Substitutions in an antibody against proteic killer suppression protein

The target is the bacterial proteic killer suppression protein: MEVEFKNKKLQKCYEIHSKGVREFGDVVASKYILRINTIMAASNIDELNRMPVIRCHPLHGNREGQYAINLTGQMRLIFTLDGDKLQIAKIEEVSKHYDG

The starting antibody Fv, numbered sequentially along each chain: VH: QVQLQQPGAELVMPGASVKLSCKASGYTFTDYSMHWVKQRPGEGLEWIGEIWTESGYTNDNQKFKGKATLTVDKSSSTAYMQLSSLTSEDSAVYYCARTPIYAEDNVAMDYWGQGTSVTVSS VL: DIQMTQSPSSLSASLGGKVTITCKASQDIGNYLAWYQHKPGKGPRLLIHYTSTLEPGIPSRFSGSGSGRDYSFSISNLEPVDIATYYCLQYLVGFTFGAGTKLELK

A model of the two together, with the target as the first chain:
């Protein structure tokens, strides 16, 4: 899939590991890069949904249209889909998990 | 104490449907997804599908598409699997099992019910 | 789909002995492999995840190793309580169990 970033800070955290460490801490920064590489390697959202370890799933309620992927037990990567065939993943935020 | 409570047995007629239940207790139901797994007599384990308990989103094994339908009732902390158009090949033990939604590398099913034995009578 | 070939289908071993069970995947599964113990009348019990990480409360006489497509599970110092059927599970893409290995004590 193609990947876009909501802002330059999120893009630099992917491109430069030390900036990700400063922003998220070491463990989350490493998972952030790994998960974005996983998104890039996937052909479509259904392929991501079939990978158990990343826990890719759609969100609902006030986050309708967003997807989540796990970074750690408490941290997740939020992205949206774009393009005519939903082939573009736009990285929106790194957030702490909240129940419902 | 974590529990996944399943009925011990169901006797059903060919061509009918059955709705199996899995009642969770001792943990926050919506922090875990629920899986269903089939085991025919003398055979191994076969994954049917997984449901995200908060949203109702499902990830299903294509082999069971049209056979198994997964649902949840959050208010009763209960997961359900409906099996349709029953045949003798559907006679098996069916397990529910959970996985943390927000796990990292440990996404194997970490707790299982004791199973429901479904017998499709001729 | 990822296929799992588990060997052997059955084992017979002596108390205090050691057994090894193998699973081979049809493709590289990146160490996303678990081992389960299944006793009659009970639900399966998770023993090991991510190839070699023991679950809390699992005795250290259980071990796992491997990489790529080739994975092994061992039980040392066999006890009567180890009589069960053992399954591997891959969880890289979907969930696929091995066919199982029935362990009996002599």
């Amino acid at each position: 899939m193609e990947v876009e970033f909501k802002n330059k800070k999120l893009q630099k955290c992917y491109e430069i590991h030390s900036k990700g460490v400063r922003e998220f801490g070491d463990v989350v920064a490493s998972k952030y890069i790994l998960r974005i590489n996983t998104i890039m390697a996937a052909s479509n959202i259904d392929e991501l949904n079939r990978m158990p370890v990343i826990r890719c799933h759609p969100l609902h309620g006030n986050r309708e249209g967003q997807y989540a992927i796990n970074l750690t037990g408490q941290m997740r990567l939020i992205f949206t889909l774009d393009g005519d065939k939903l082939q573009i993943a736009k990285i929106e935020e790194v957030s702490k998990h909240y129940d419902g | 104490q974590v529990q996944l409570q399943q009925p011990g047995a169901e006797l059903v007629m060919p061509g009918a449907s059955v709705k199996l239940s899995c009642k969770a207790s001792g943990y926050t139901f919506t922090d875990y997804s629920m899986h269903w797994v089939k085991q025919r007599p003398g055979e191994g384990l076969e994954w049917i599908g997984e449901i995200w308990t908060e949203s109702g989103y499902t990830n299903d094994n294509q082999k069971f598409k049209g056979k198994a339908t997964l649902t949840v009732d959050k208010s009763s902390s209960t997961a359900y699997m409906q099996l349709s158009s029953l045949t003798s090949e559907d006679s098996a033990v069916y397990y529910c099992a959970r996985t943390p939604i927000y796990a990292e590398d440990n996404v194997a099913m970490d707790y299982w019910g004791q199973g429901t034995s479904v017998t499709v009578s001729s | 789909d990822i296929q799992m070939t588990q060997s052997p289908s059955s084992l017979s071993a002596s108390l205090g002995g050691k057994v090894t069970i193998t699973c081979k995947a049809s493709q590289d599964i990146g160490n996303y492999l678990a081992w389960y113990q299944h006793k009659p009348g009970k639900g399966p019990r998770l023993l090991i995840h991510y190839t070699s990480t023991l679950e809390p409360g699992i005795p250290s006489r259980f071990s796992g190793s491997g990489s790529g497509r080739d994975y092994s599970f061992s039980i040392s110092n066999l006890e009567p309580v180890d009589i069960a059927t053992y399954y591997c599970l891959q969880y890289l893409v979907g969930f696929t169990f091995g066919a199982g290995t029935k362990l009996e004590l002599k």

All structures here are computed, and gains or losses in binding are predicted rather than measured.

Round 1. What does heavy D31E/Y57R/V107T do, when Asp31 grazes target His97, Tyr57 hydrogen-bonds to target Asn49 and lies against Pro58, and Val107 contacts target Pro52, Val53 and Arg55?

Result: The variant is much less likely to bind, by the model, and cannot be placed reliably. Polar replacements at 57 and 107 may suit their partly nonpolar surroundings poorly.

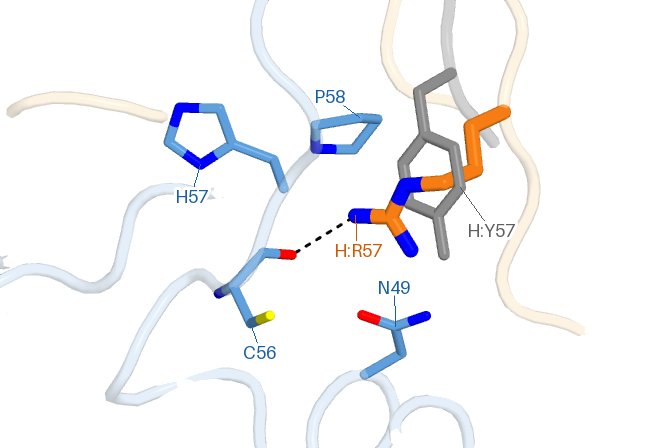
Heavy Y57R near target Asn49, His57 and Pro58, with the old side chain gray, the new one orange and target residues blue. These views use one predicted model apiece and draw its polar contacts as dashes; the text counts only contacts that most of the models share.

Round 2. Heavy Tyr102 hydrogen-bonds to target Arg76 and rests on His97, while heavy Tyr57 bonds to target Asn49. How does heavy Y57F/Y102G fare?

Result: It is predicted to bind better and becomes the current lead. Phe57 gives up the hydrogen bond but adds contact with target His57, while Gly102 only brushes the target. Better ring packing may contribute, though neither substitution is tested alone.

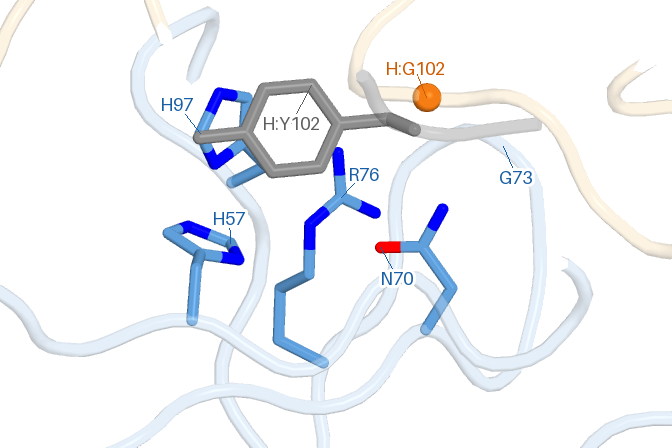
Heavy Y102G near target Asn70, Arg76 and His97.

Round 3. Heavy Met34 has no steady target contact, heavy Trp52 lies against target Arg55 and His57, and light Val93 skims target Arg50 and Pro52. What follows from heavy M34T/W52Y with light V93Y?

Result: These substitutions are expected to help and are carried forward. Tyr52 keeps the packing and adds a hydrogen bond to target Arg55, Tyr93 reaches target Glu47 and Arg50, and Thr34 stays off the interface. Either tyrosine could explain the gain.

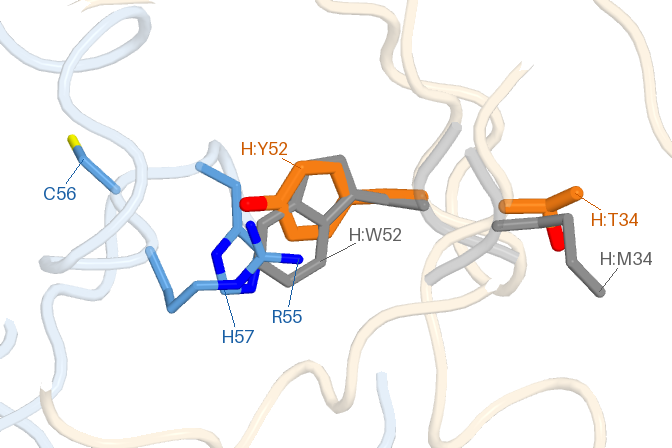
Heavy W52Y/M34T with target Arg55, Cys56 and His57.

Round 4. Heavy Asp31 sits near the like-charged target Asp99, and light Tyr32 touches target Val53. What about heavy D31Y with light Y32L?

Result: Predicted binding is essentially unchanged, so the current lead stays. Tyr31 meets target Tyr98 and Leu32 still touches target Val53, suggesting tolerant positions or offsetting effects.

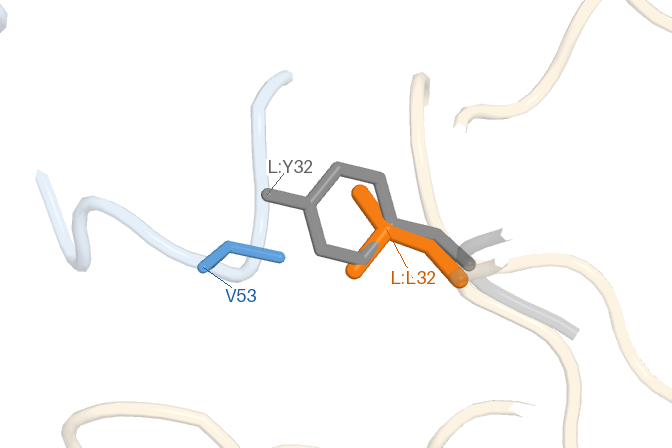
Light Y32L beside target Val53.

Round 5. What happens with heavy E54Q/V107F and light Y91F, given that Glu54 has no steady contact, Val107 spans target Pro52, Val53 and Arg55, and Tyr91 touches target Val53?

Result: The variant is predicted to bind more weakly and is dropped. Gln54 remains unengaged and Phe91 adds target Pro52, but Phe107 retains only target Val53. A ring may fit poorly where valine sat.

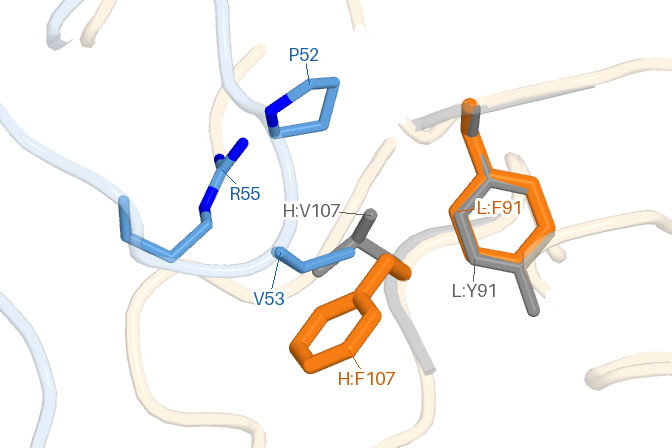
Heavy V107F and light Y91F near target Pro52, Val53 and Arg55.

Round 6. Heavy Asn59 hydrogen-bonds to the target Asn49 backbone, heavy Asp105 grazes target Lys31, and light Leu92 skims target Arg50 to Pro52. How does heavy N59Y/D105Y with light L92W compare?

Result: It is predicted to impair binding severely. Tyr59 trades its hydrogen bond for contact with target Arg50, Tyr105 finds no steady partner, and Trp92 meets target Met51. Heavy-chain contacts with target His57 and His60 are also lost, so the added bulk may shift the interface.

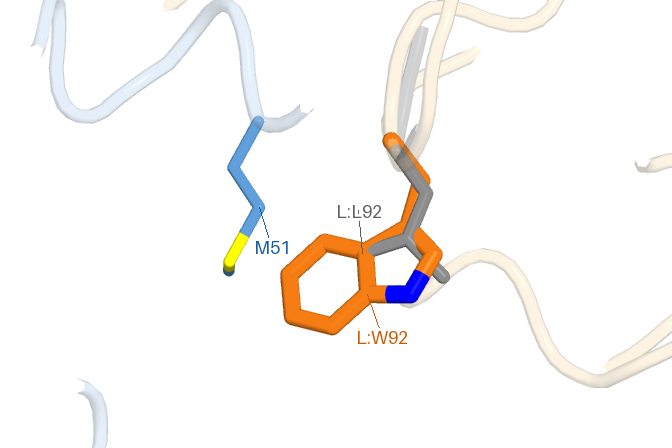
Light L92W beside target Met51.

Round 7. Light Leu92 only fringes the target, and light Phe95 rests on target Pro52. What does light L92P/F95V do?

Result: The pair is expected to hurt greatly, and no dependable complex emerges. Proline may distort the loop, and valine may be too short to cover target Pro52.

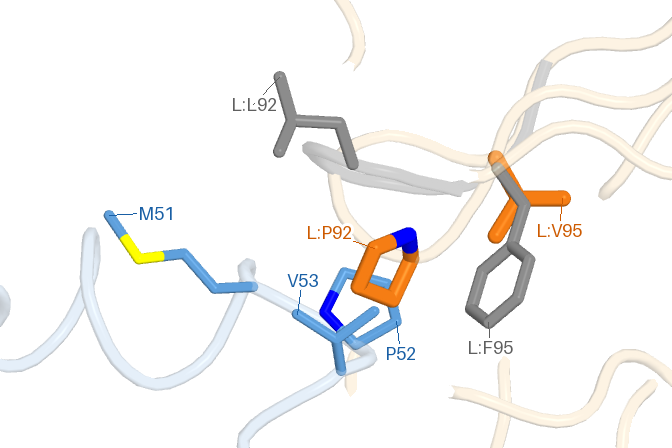
Light L92P/F95V, overlaid on the earlier pose, near target Met51, Pro52 and Val53.

Round 8. Heavy Asn59 bonds to target Asn49, the heavy Ala103 backbone bonds to target Asn70, and heavy Val107 covers the target Pro52 patch. What comes of heavy N59D/A103L/V107S?

Result: The model makes binding far less likely and leaves the placement uncertain. Aspartate lacks asparagine's hydrogen-bond donor, leucine adds bulk and serine removes nonpolar surface; any could be responsible.

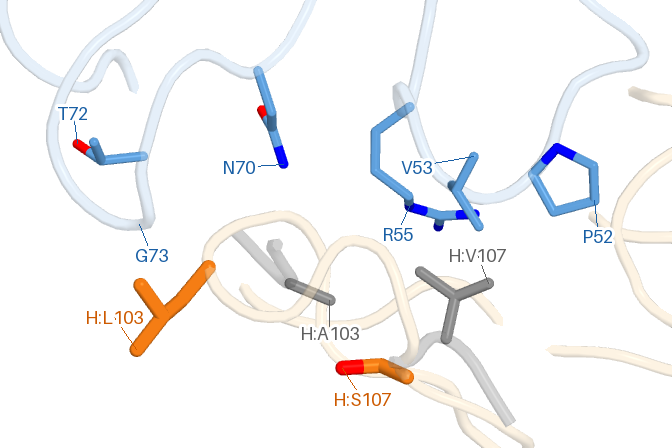
Heavy A103L/V107S, overlaid on the earlier pose, near target Pro52, Val53, Arg55 and Asn70.

Round 9. Heavy Phe57 contacts target Asn49, His57 and Pro58, heavy Gly102 brushes the area around target Asn70, and light Tyr93 meets target Glu47 and Arg50. What if heavy F57Y/G102Y and light Y93V restore the starting residues?

Result: The variant is predicted to bind worse. Hydrogen bonds to target Asn49 and Arg76 return, but packing by heavy 57 and light 93 shrinks, and heavy Glu104 loses its bond to target Gly73. The regained bonds apparently do not compensate.

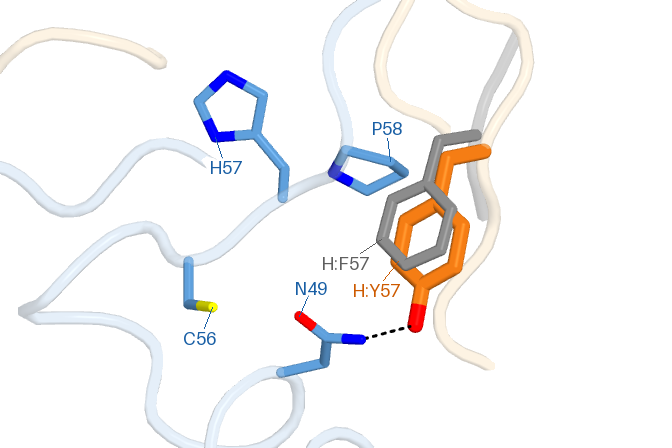
Heavy F57Y near target Asn49, His57 and Pro58.

Round 10. Heavy Ala103 and light Gly94 make backbone hydrogen bonds to target Asn70 and Arg50, respectively. How does heavy A103S with light G94L fare?

Result: This pair is predicted to improve binding and gives the new current lead. Both bonds survive, and Leu94 also lies against target Arg50, whose long side chain plausibly offers it nonpolar surface.

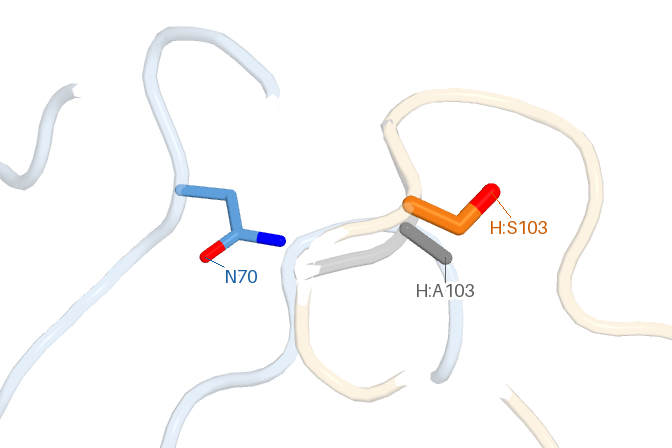
Heavy A103S beside target Asn70.

Round 11. Heavy Ser55 touches target His60, and light Tyr91 touches target Val53. What is the effect of heavy S55R with light Y91L?

Result: Binding is predicted to be much weaker, with no trustworthy arrangement. Arginine may crowd the target His60 loop, or leucine may poorly replace the ring.

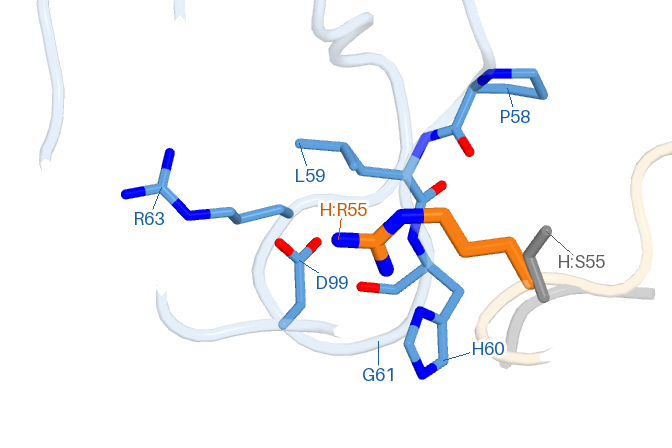
Heavy S55R, overlaid on the earlier pose, near target His60, Arg63 and Asp99.

Round 12. What does heavy T99S/G102F/E104D do, when Thr99 grazes target Arg55, Gly102 makes only glancing contacts, and Glu104 touches target Thr72 and bonds to the Gly73 backbone?

Result: It is predicted to bind more tightly and takes over as the current lead. Ser99 hydrogen-bonds to target Arg55, Phe102 settles against target His97 and Tyr98, and heavy Asp105 gains contact with target Val53. These gains seem to outweigh Asp104's retreat, and small size is evidently not required at 102.

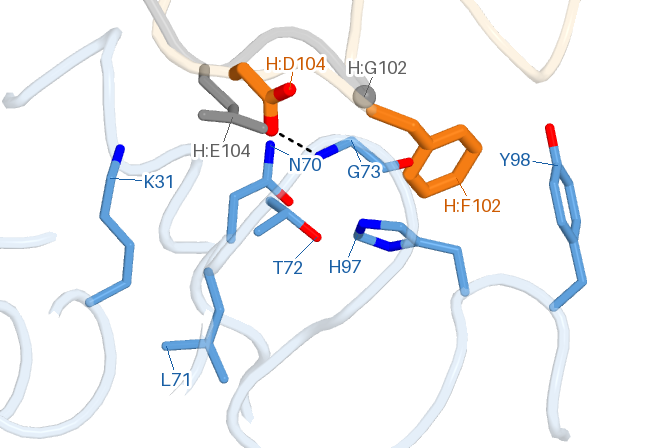
Heavy G102F/E104D near target Thr72, Gly73, His97 and Tyr98.

Round 13. Heavy Asn59 bonds to target Asn49, heavy Val107 covers the target Pro52 patch, and light Leu94 lines target Arg50. How does heavy N59S/V107I with light L94M compare?

Result: It is expected to hurt. Ile107 and Met94 keep the same partners, but Ser59 scarcely reaches target Asn49, making the lost hydrogen bond a plausible cause.

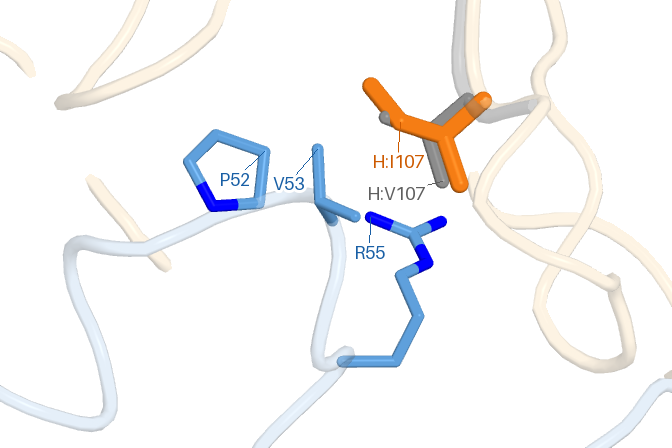
Heavy V107I near target Pro52, Val53 and Arg55.

Round 14. Heavy Phe57 lies against target Asn49, His57 and Pro58, light Tyr91 against target Val53, and light Leu94 against target Arg50. What about heavy F57Y with light Y91S/L94S?

Result: The variant is predicted to bind far worse. Tyr57 keeps the packing and bonds to target Asn49, but both serines surrender packing, and heavy Tyr52 loses its bond to target Arg55. The serines are probably too small.

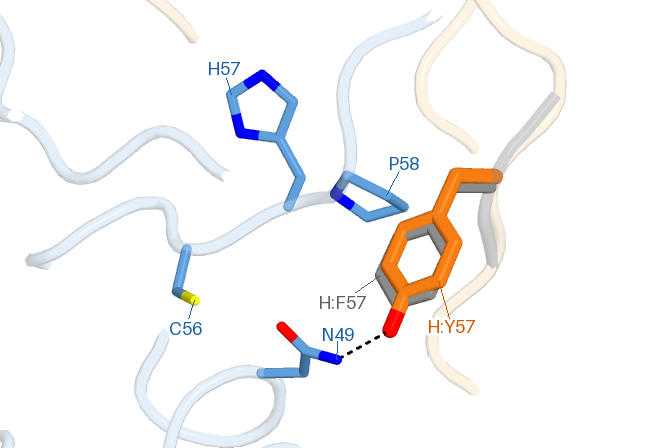
Heavy F57Y with target Asn49, Cys56, His57 and Pro58.

Round 15. Heavy Ser99 bonds to target Arg55, heavy Asp105 forms salt bridges with target Lys31 and Arg35, and light Leu94 contacts target Arg50. What follows from heavy S99A/D105A with light L94Y?

Result: The set is predicted to impair binding greatly. Tyr94 adds a hydrogen bond to target Arg50, but the alanines forfeit the Arg55 bond and the salt bridges, which likely matter more.

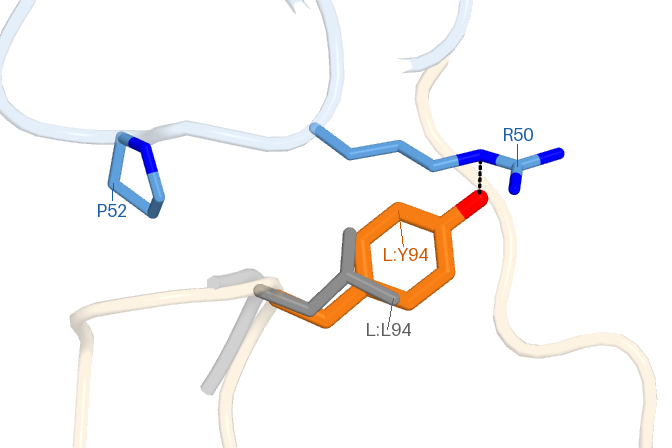
Light L94Y near target Arg50 and Pro52.

Round 16. Heavy Tyr52 engages target Arg55 and His57, and heavy Phe57 covers target Asn49, His57 and Pro58. What does heavy Y52S/F57I do?

Result: By the model, the variant is much less likely to bind. Ser52 loses steady contact, Ile57 keeps only target Pro58, and neighboring contacts with target His60 disappear. The rings may brace this whole region.

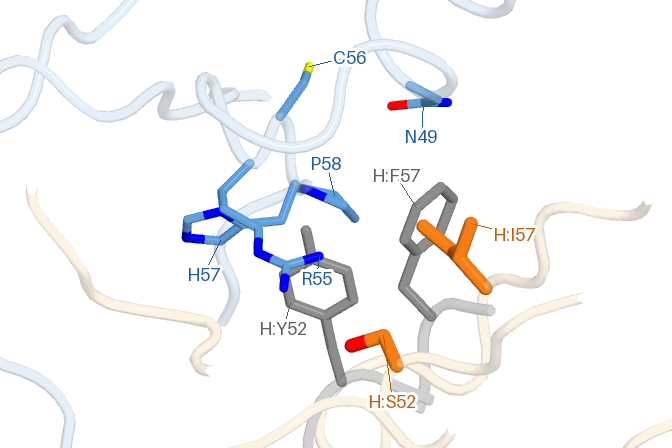
Heavy Y52S/F57I near target Arg55, His57 and Pro58.

The best design comes from round 12 and is predicted to bind far better than the start. It carries heavy M34T/W52Y/Y57F/T99S/Y102F/A103S/E104D and light V93Y/G94L: VH: QVQLQQPGAELVMPGASVKLSCKASGYTFTDYSTHWVKQRPGEGLEWIGEIYTESGFTNDNQKFKGKATLTVDKSSSTAYMQLSSLTSEDSAVYYCARSPIFSDDNVAMDYWGQGTSVTVSS VL: DIQMTQSPSSLSASLGGKVTITCKASQDIGNYLAWYQHKPGKGPRLLIHYTSTLEPGIPSRFSGSGSGRDYSFSISNLEPVDIATYYCLQYLYLFTFGAGTKLELK

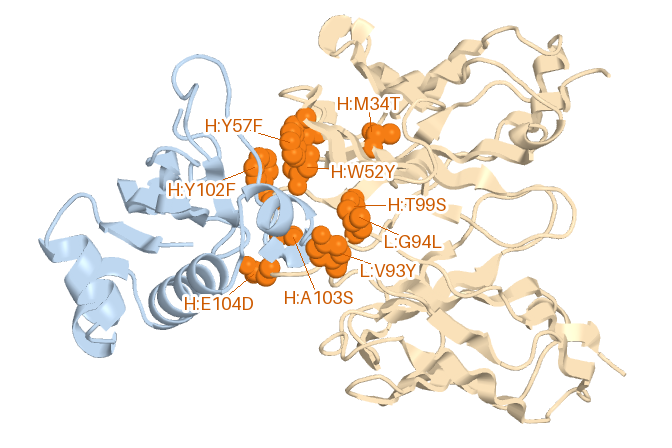
The final complex, with the target pale blue, the binder pale orange and substituted side chains as orange spheres.

The predictions favor surrounding target Arg55 with polar partners: heavy Ser33, Glu50, Tyr52, Ser99 and the Pro100 backbone. They favor aromatic rings at heavy 52 and 57 around target His57, and accept phenylalanine at heavy 102 against target His97 and Tyr98. Target Pro52 and Val53 suit compact heavy Val107 with light Tyr91 and Phe95, while target Arg50 suits light Tyr93 and Leu94. Heavy Asn59 supplies a hydrogen bond to target Asn49, a small residue at heavy 103 keeps a backbone bond to target Asn70, and acidic heavy Asp105 pairs with target Lys31 and Arg35.

The predictions argue against shrinking the rings at heavy 52 and 57 or light 91 and 95, putting arginine at heavy 55 or 57, and replacing heavy Asn59, Asp105 or Val107. Because substitutions come in groups, each single-position preference remains an inference.